Biochemist: The target is a VapC9 PIN-like domain-containing protein, with this sequence: MYVIVDTSSMLFAMESRKSAIDTVELKYPGKGILISKGVIKELSGIGSGKGKRAATARSCLEILKLKNVKVDSNTGNVDRWILSRAGESDIYCVITNDTELFNRLRFKNIAVFKLSRNGILK

The starting binder is a nanobody, numbered sequentially along its chain: QLQLVESGGGLVQAGGSLRLSCTASGSTESMGWFRQGPGKEREFVASIEVSSGITYYVDSVKGRFTISRDNAKNTLYLQMNSLKSEDTAVYYCAAEAPGNPDYELHWGKGTRVTVSS

Co-folded model of the target and the binder:
């Protein structure tokens, strides 16, 4: 079983100097973590810029290098991939802080959670 | 484009009941309700899959709210019982059109529900 993590949740957690990956591992021990290759592409694009958001994105990329995260080969639109992939039987839930994506997933009864500043999912 | 028209909002005392309606202008794959309380983000309330009739609810409304649909009228209902002050919100009908690869939600304009103590 896998937990899908998106770009928005990684950036949100890192703004509080937390790893979304570590939060998921603590909450769901024994679950794998799945991202699209598009998440790495999005973070790389943001990280090539300047300022705090770019530095945050680069920090997220360093976390991904250090963690055992499964990477799907999809390089297309991340939200579209999540919406189609999350309905499959090997997906336990999705973690996202993107409100539009959250609402679309909830509407389809896909288990989905947001990260809070203190690391609580919901 | 799919159009959604809500009705049935109003003022009601705590413990009371209210029924919301939403009529869709075309085919839907799923329909549901969201709400936005004062100073809060819009949140999911309930949904129904059109073909299967399977329903889903946020935990805070389970046992109090019932979502249903009249297929012949293309109309969605939300029966709200045992209303609480925290149920005060603008309620939005939402629907997903069939065959949309982006799973886009279409939204109504909303209907206001005020629960007074």
């Amino acid at each position: 079983m896998y937990v899908i993590v998106d770009t928005s949740s990684m950036l949100f957690a890192m703004e509080s100097r937390k790893s979304a990956i570590d939060t998921v591992e603590l909450k769901y021990p024994g679950k794998g973590i799945l991202i699209s290759k598009g998440v790495i592409k999005e973070l790389s694009g943001i990280g090539s810029g300047k300022g705090k958001r770019a530095a945050t994105a680069r920090s997220c990329l360093e976390i991904l290098k250090l963690k055992n995260v499964k990477v799907d080969s999809n390089t297309g639109n991340v939200d579209r991939w999540i919406l189609s992939r999350a309905g499959e039987s090997d997906i336990y839930c999705v973690i996202t802080n993107d409100t539009e994506l959250f609402n679309r997933l909830r509407f389809k009864n896909i288990a989905v959670f947001k990260l809070s500043r203190n690391g609580i999912l919901k | 484009q799919l159009q959604l028209v809500e009705s049935g909002g109003g003022l009601v005392q705590a413990g009371g009941s209210l029924r919301l309606s939403c009529t869709a202008s075309g085919s839907t794959e799923s329909m549901g309700w969201f709400r936005q309380g004062p100073g809060k983000e819009r949140e999911f309330v309930a949904s129904i899959e059109v073909s299967s009739g399977i329903t889903y609810y946020v935990d805070s409304v389970k046992g109090r709210f019932t979502i249903s649909r009249d297929n012949a009228k293309n109309t969605l209902y939300l029966q709200m019982n045992s209303l609480k002050s925290e149920d005060t919100a603008v309620y939005y009908c939402a629907a997903e059109a069939p065959g949309n690869p982006d799973y886009e939600l279409h939204w109504g304009k909303g209907t206001r529900v005020t629960v007074s103590s």

Structural biologist: All structures and binding outcomes here are model predictions, so experiments might show something different.

Biochemist: Is the binder substitution Y103W predicted to give the target a stronger partner than the starting design?

Structural biologist: No, a weaker one is predicted. Binder Y103 rests against target L83, S84 and K108. Tryptophan adds a backbone hydrogen bond to target R104 but loses S84, so its larger ring may fit this helical surface less well.

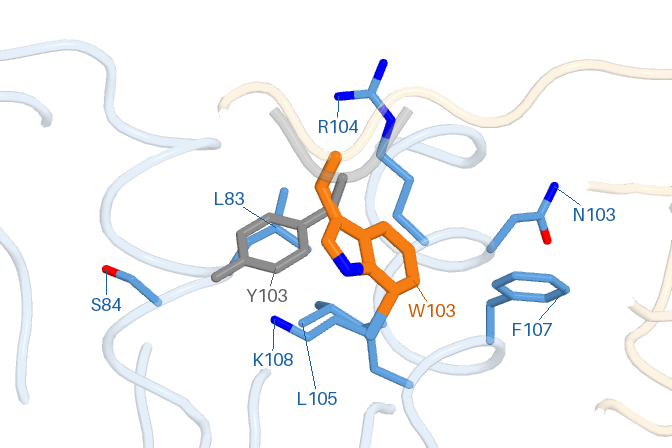
Y103W, with the old side chain gray, the new one orange, and target residues including L83, S84, R104 and K108 blue. Throughout, dashed lines are the polar contacts of just the one model drawn; the text counts only contacts that most of the models share.

Biochemist: Relative to the running best, still the starting design, would G32V be expected to raise or lower binding?

Structural biologist: Lower it sharply, most likely. Binder G32 only grazes target F107, and with valine no reliable bound arrangement emerges. Glycine has no side chain, which suggests that valine needs room the interface lacks.

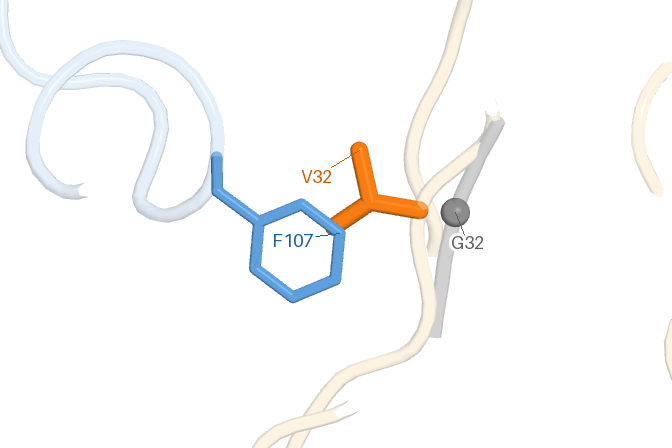
G32V laid onto the earlier design's pose, beside target F107.

Biochemist: Does A94I retain, exceed or fall short of the predicted binding of the running best?

Structural biologist: It falls short in the prediction. Isoleucine touches target F107 as alanine does, but binder S47 loses its hydrogen bond to that residue's backbone. The extra bulk may shift how the target's ring sits.

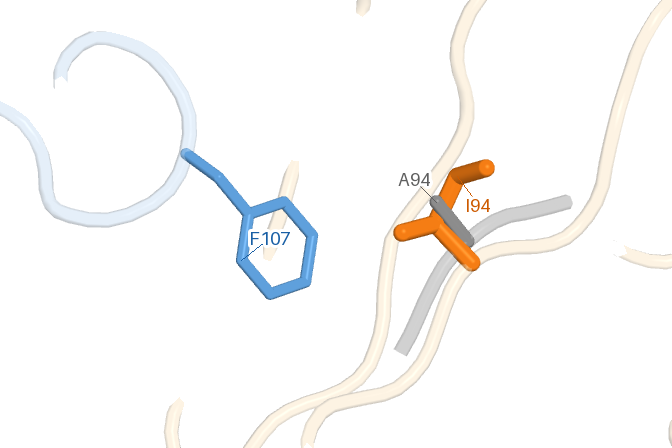
A94I beside target F107.

Biochemist: Is A95Y expected to make a stronger partner than the running best?

Structural biologist: No, the modelled binding is equivalent, and alanine stays. Either residue makes only glancing contact with target F107, so the added ring apparently offers the interface little.

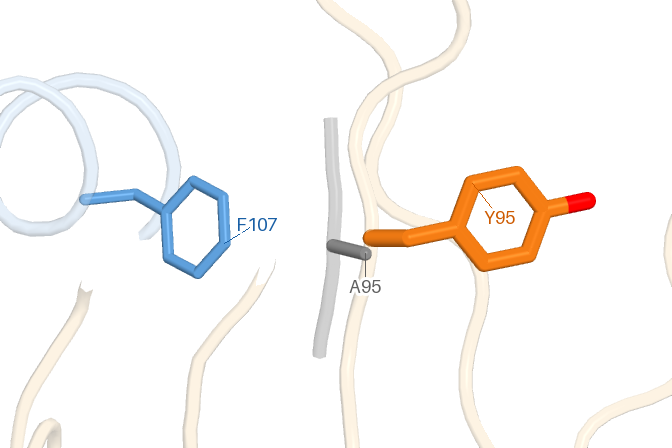
A95Y with target F107.

Biochemist: Would Y103G be predicted to raise or lower binding?

Structural biologist: Neither, most likely, so tyrosine stays. Its contacts with target L83, S84 and K108 disappear in this trial, but binder G103 and P101 gain backbone hydrogen bonds to target R104. Binder E96 also settles against target F107, and binder D102 against target R80. A more flexible loop may be compensating for the missing ring.

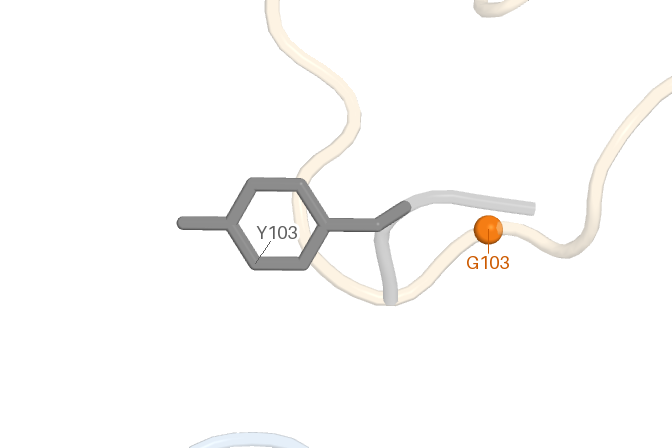
Y103G, with the old binder laid onto the new pose and no target residue close enough to draw.

Biochemist: Does G32I match, exceed or fall short of the running best?

Structural biologist: Its predicted binding falls far short. Glycine's light touch on target F107 gives way to a complex that cannot be placed with confidence. As with valine, crowding by a branched side chain is a plausible cause.

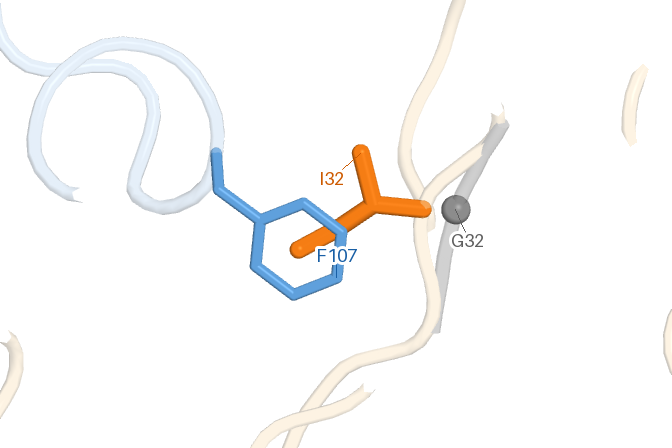
G32I laid onto the earlier design's pose, beside target F107.

Biochemist: Does N100D, as modelled, give the target a stronger partner?

Structural biologist: Yes, a stronger one is predicted, and N100D joins the running best. Neither asparagine nor aspartate keeps a steady hold on the target, so contacts don't explain the gain. The added negative charge might suit a site bearing target R80, R104 and K108, but that is an inference.

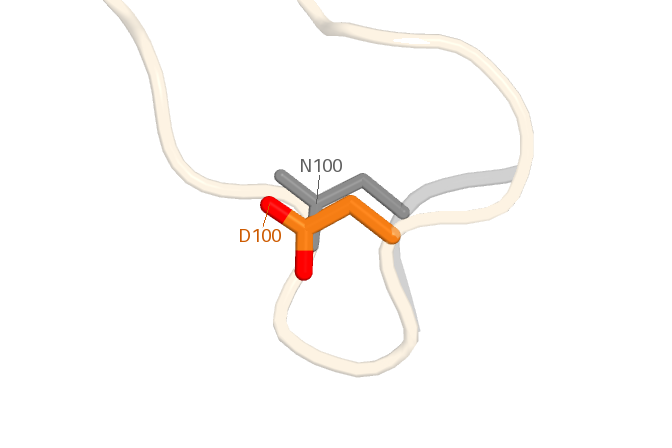
N100D, with no target residue close enough to draw.

Biochemist: Relative to this new running best, would Y103I be expected to raise or lower binding?

Structural biologist: Lower it, most likely. Tyrosine here lies against target L83 and K108, whereas isoleucine meets target D79 and L83 and makes a backbone hydrogen bond to target R104. Binder E96 also gains a salt bridge to target K108. Those additions apparently don't offset a poorer fit, so new contacts alone are an unreliable guide.

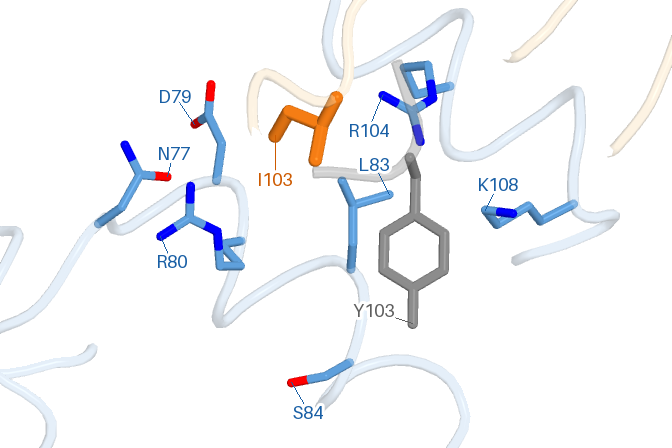
Y103I among target residues including D79, L83, R104 and K108.

Biochemist: Does A94F retain the computed binding of the running best, exceed it or fall short?

Structural biologist: It is predicted to fall far short. Alanine sits directly against target F107, while the phenylalanine variant has no dependable docking arrangement. Its ring probably competes for the space the target's ring needs.

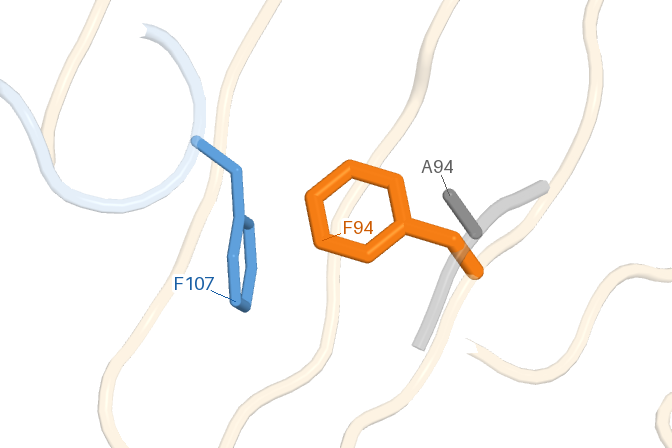
A94F with target F107.

Biochemist: Is the A94M variant predicted to be a stronger partner than the running best?

Structural biologist: No, a much weaker one, as modelled. Alanine's contact with target F107 again gives way to an uncertain complex. Methionine is flexible and unbranched, so taken with isoleucine and phenylalanine, it points to size as the problem.

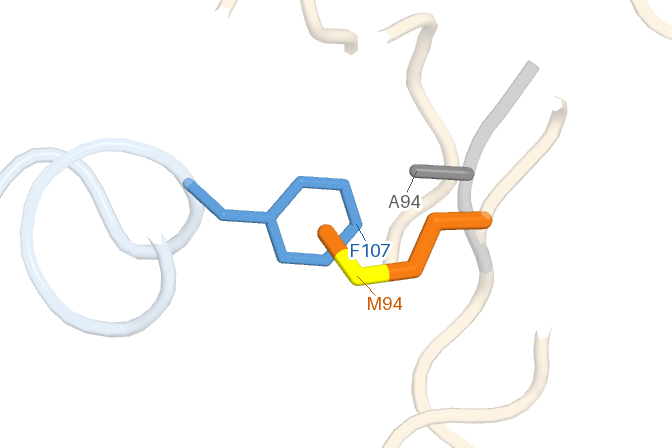
A94M with target F107.

Biochemist: Is G32F expected to raise or lower binding?

Structural biologist: Lower it greatly, most likely. Glycine just brushes target F107, and phenylalanine leaves the binder without a convincing placement. Aromatic rings can stack favorably, but they need room, and all three larger residues suggest there is little here.

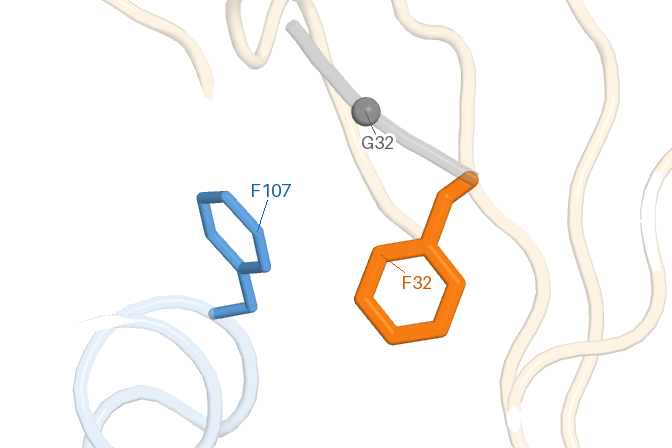
G32F with target F107.

Biochemist: Does L105I retain, exceed or fall short of the running best's modelled binding?

Structural biologist: It is expected to retain it, and leucine stays. Both isomers lie against target N103, R104 and F107, so similar hydrophobic bulk seems to serve. Binder S47 loses its hydrogen bond to the backbone of target F107, here without an evident net cost.

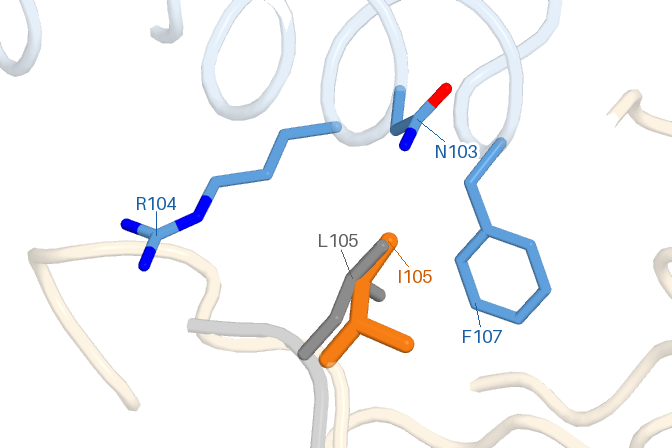
L105I beside target N103, R104 and F107.

Biochemist: Is Y56L predicted to give the target a stronger partner?

Structural biologist: No, the prediction is a weaker one. Leucine keeps tyrosine's contact with N109 in a target loop, but the hydrogen bond from binder S47 to target F107 disappears. The broad ring may support this part of the interface better than a shorter, branched chain.

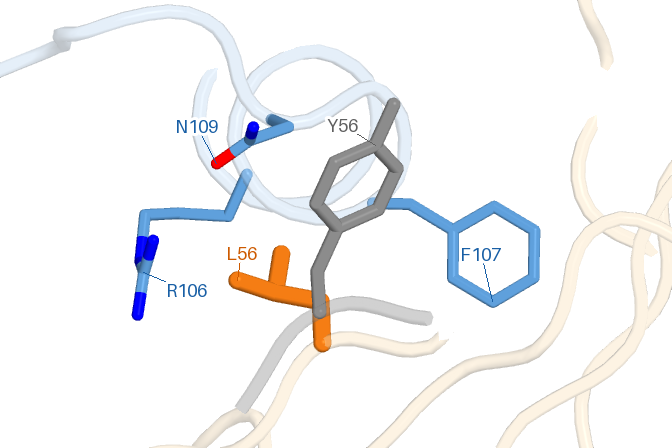
Y56L with target R106, F107 and N109.

Biochemist: Would E49R be expected to raise or lower binding relative to the running best?

Structural biologist: Raise it, most likely, and it is carried forward alongside N100D. Glutamate has no lasting target contact, and arginine only skims target K108, which is also positive. These contacts don't explain the improvement.

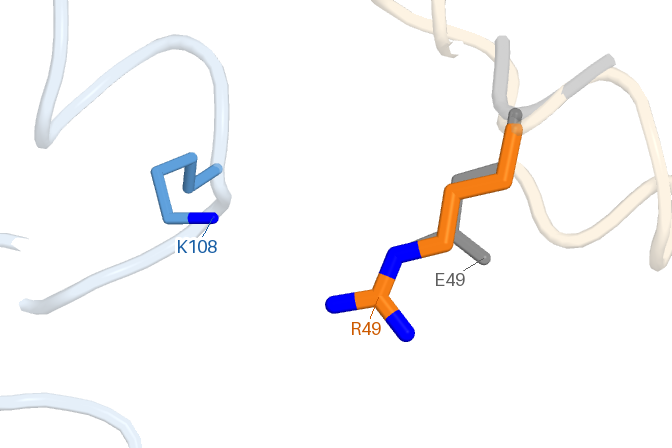
E49R near target K108.

Biochemist: Does Y56Q match, exceed or fall short of that running best?

Structural biologist: Its computed binding falls short. Glutamine still reaches target N109, but binder S47 again loses its bond to the backbone of target F107. With both a polar and a hydrophobic replacement faring worse, tyrosine's shape may be what matters.

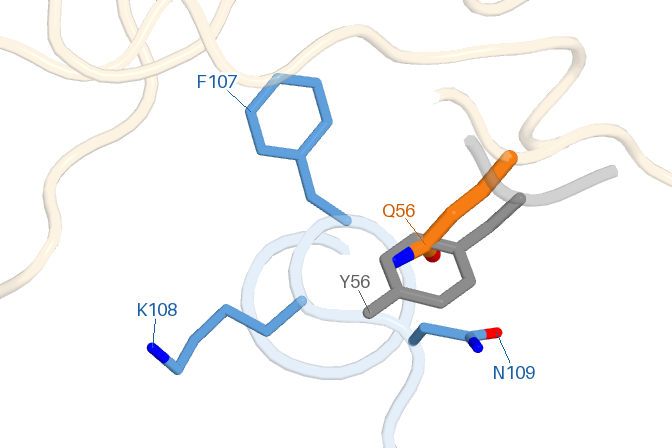
Y56Q with target F107, K108 and N109.

Biochemist: Does S30A, as modelled, make the binder a stronger partner?

Structural biologist: Yes, according to the prediction, so it joins N100D and E49R in the running best. Serine and alanine both contact target F107. Removing the hydroxyl leaves a small nonpolar side chain, plausibly a better neighbor for an aromatic ring.

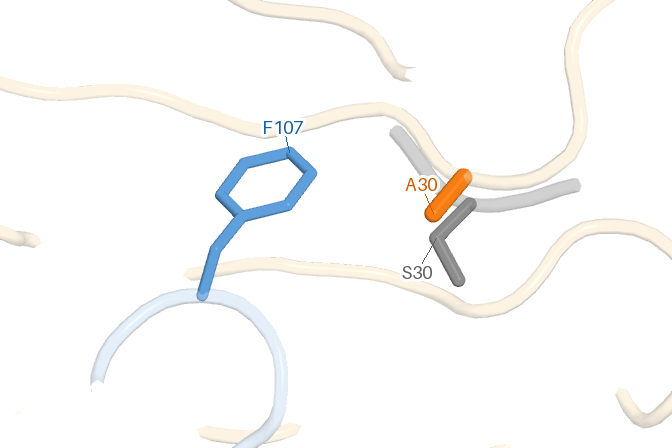
S30A beside target F107.

Biochemist: Would R49N be expected to raise or lower binding?

Structural biologist: Lower it, most likely, so arginine stays. Binder R49 sits near the like charge of target K108, whereas asparagine makes no persistent target contact. Relieving that repulsion ought to help, so the contacts again leave the preference for arginine unexplained.

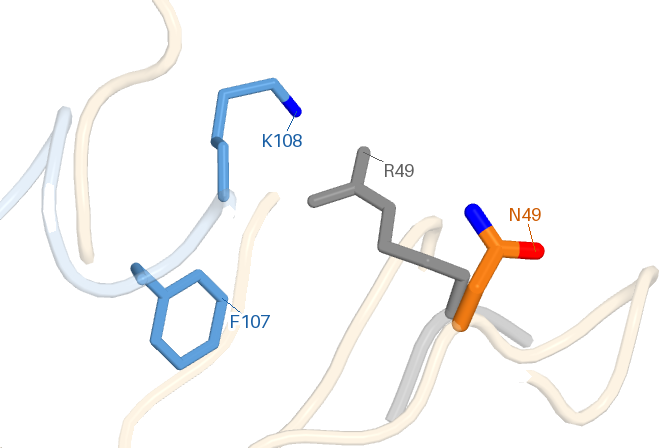
R49N with target F107 and K108.

Biochemist: Does E96R retain, exceed or fall short of the predicted binding of the running best?

Structural biologist: It retains it in the prediction and is not adopted. Glutamate rests against target F107, while arginine only brushes target F107 and K108. Binder R49 replaces binder S47 in hydrogen bonding to the backbone of target F107, and its charge is no longer close to target K108. These gains and losses may cancel.

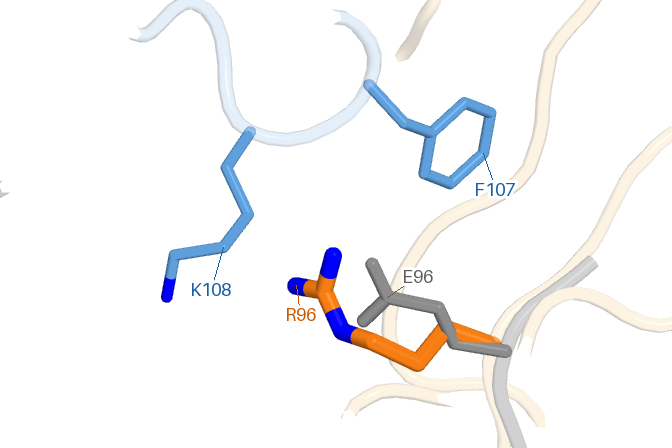
E96R with target F107 and K108.

Biochemist: Which design is best overall?

Structural biologist: The one carrying S30A, E49R and N100D. It is predicted to bind far better than the starting design, with a confidently modelled interface. Its sequence is: QLQLVESGGGLVQAGGSLRLSCTASGSTEAMGWFRQGPGKEREFVASIRVSSGITYYVDSVKGRFTISRDNAKNTLYLQMNSLKSEDTAVYYCAAEAPGDPDYELHWGKGTRVTVSS

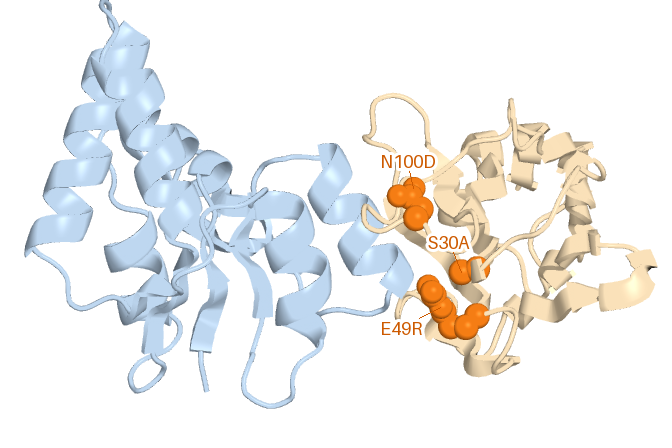
The whole final complex, with the target pale blue, the binder pale orange, and the side chains from S30A, E49R and N100D as orange spheres.

Biochemist: What does this target want from a binder?

Structural biologist: The predictions favor a close fit around target F107, formed by binder A30, F34, F44, S47, A94, E96 and L105. Small residues matter there: alanine is preferred at binder positions 30 and 94, and glycine at 32. Binder position 105 accepts leucine or isoleucine. The binder's F34 and F44 rings and its S47 hydroxyl line the site, though no trial substitutes them.

Around that center, the predictions favor binder Y56 against target N109. Binder Y103 covers target L83 and K108, although glycine does about as well. Binder D102 and E41 form salt bridges with target R80 and K114 respectively, neither tested by substitution. Aspartate at binder position 100 and arginine at 49 are favored for reasons the contacts don't reveal.

Above all, the predictions argue against added bulk at binder positions 32 and 94, where target F107 seems to need the room. They also disfavor leucine or glutamine at binder position 56, and tryptophan or isoleucine at 103.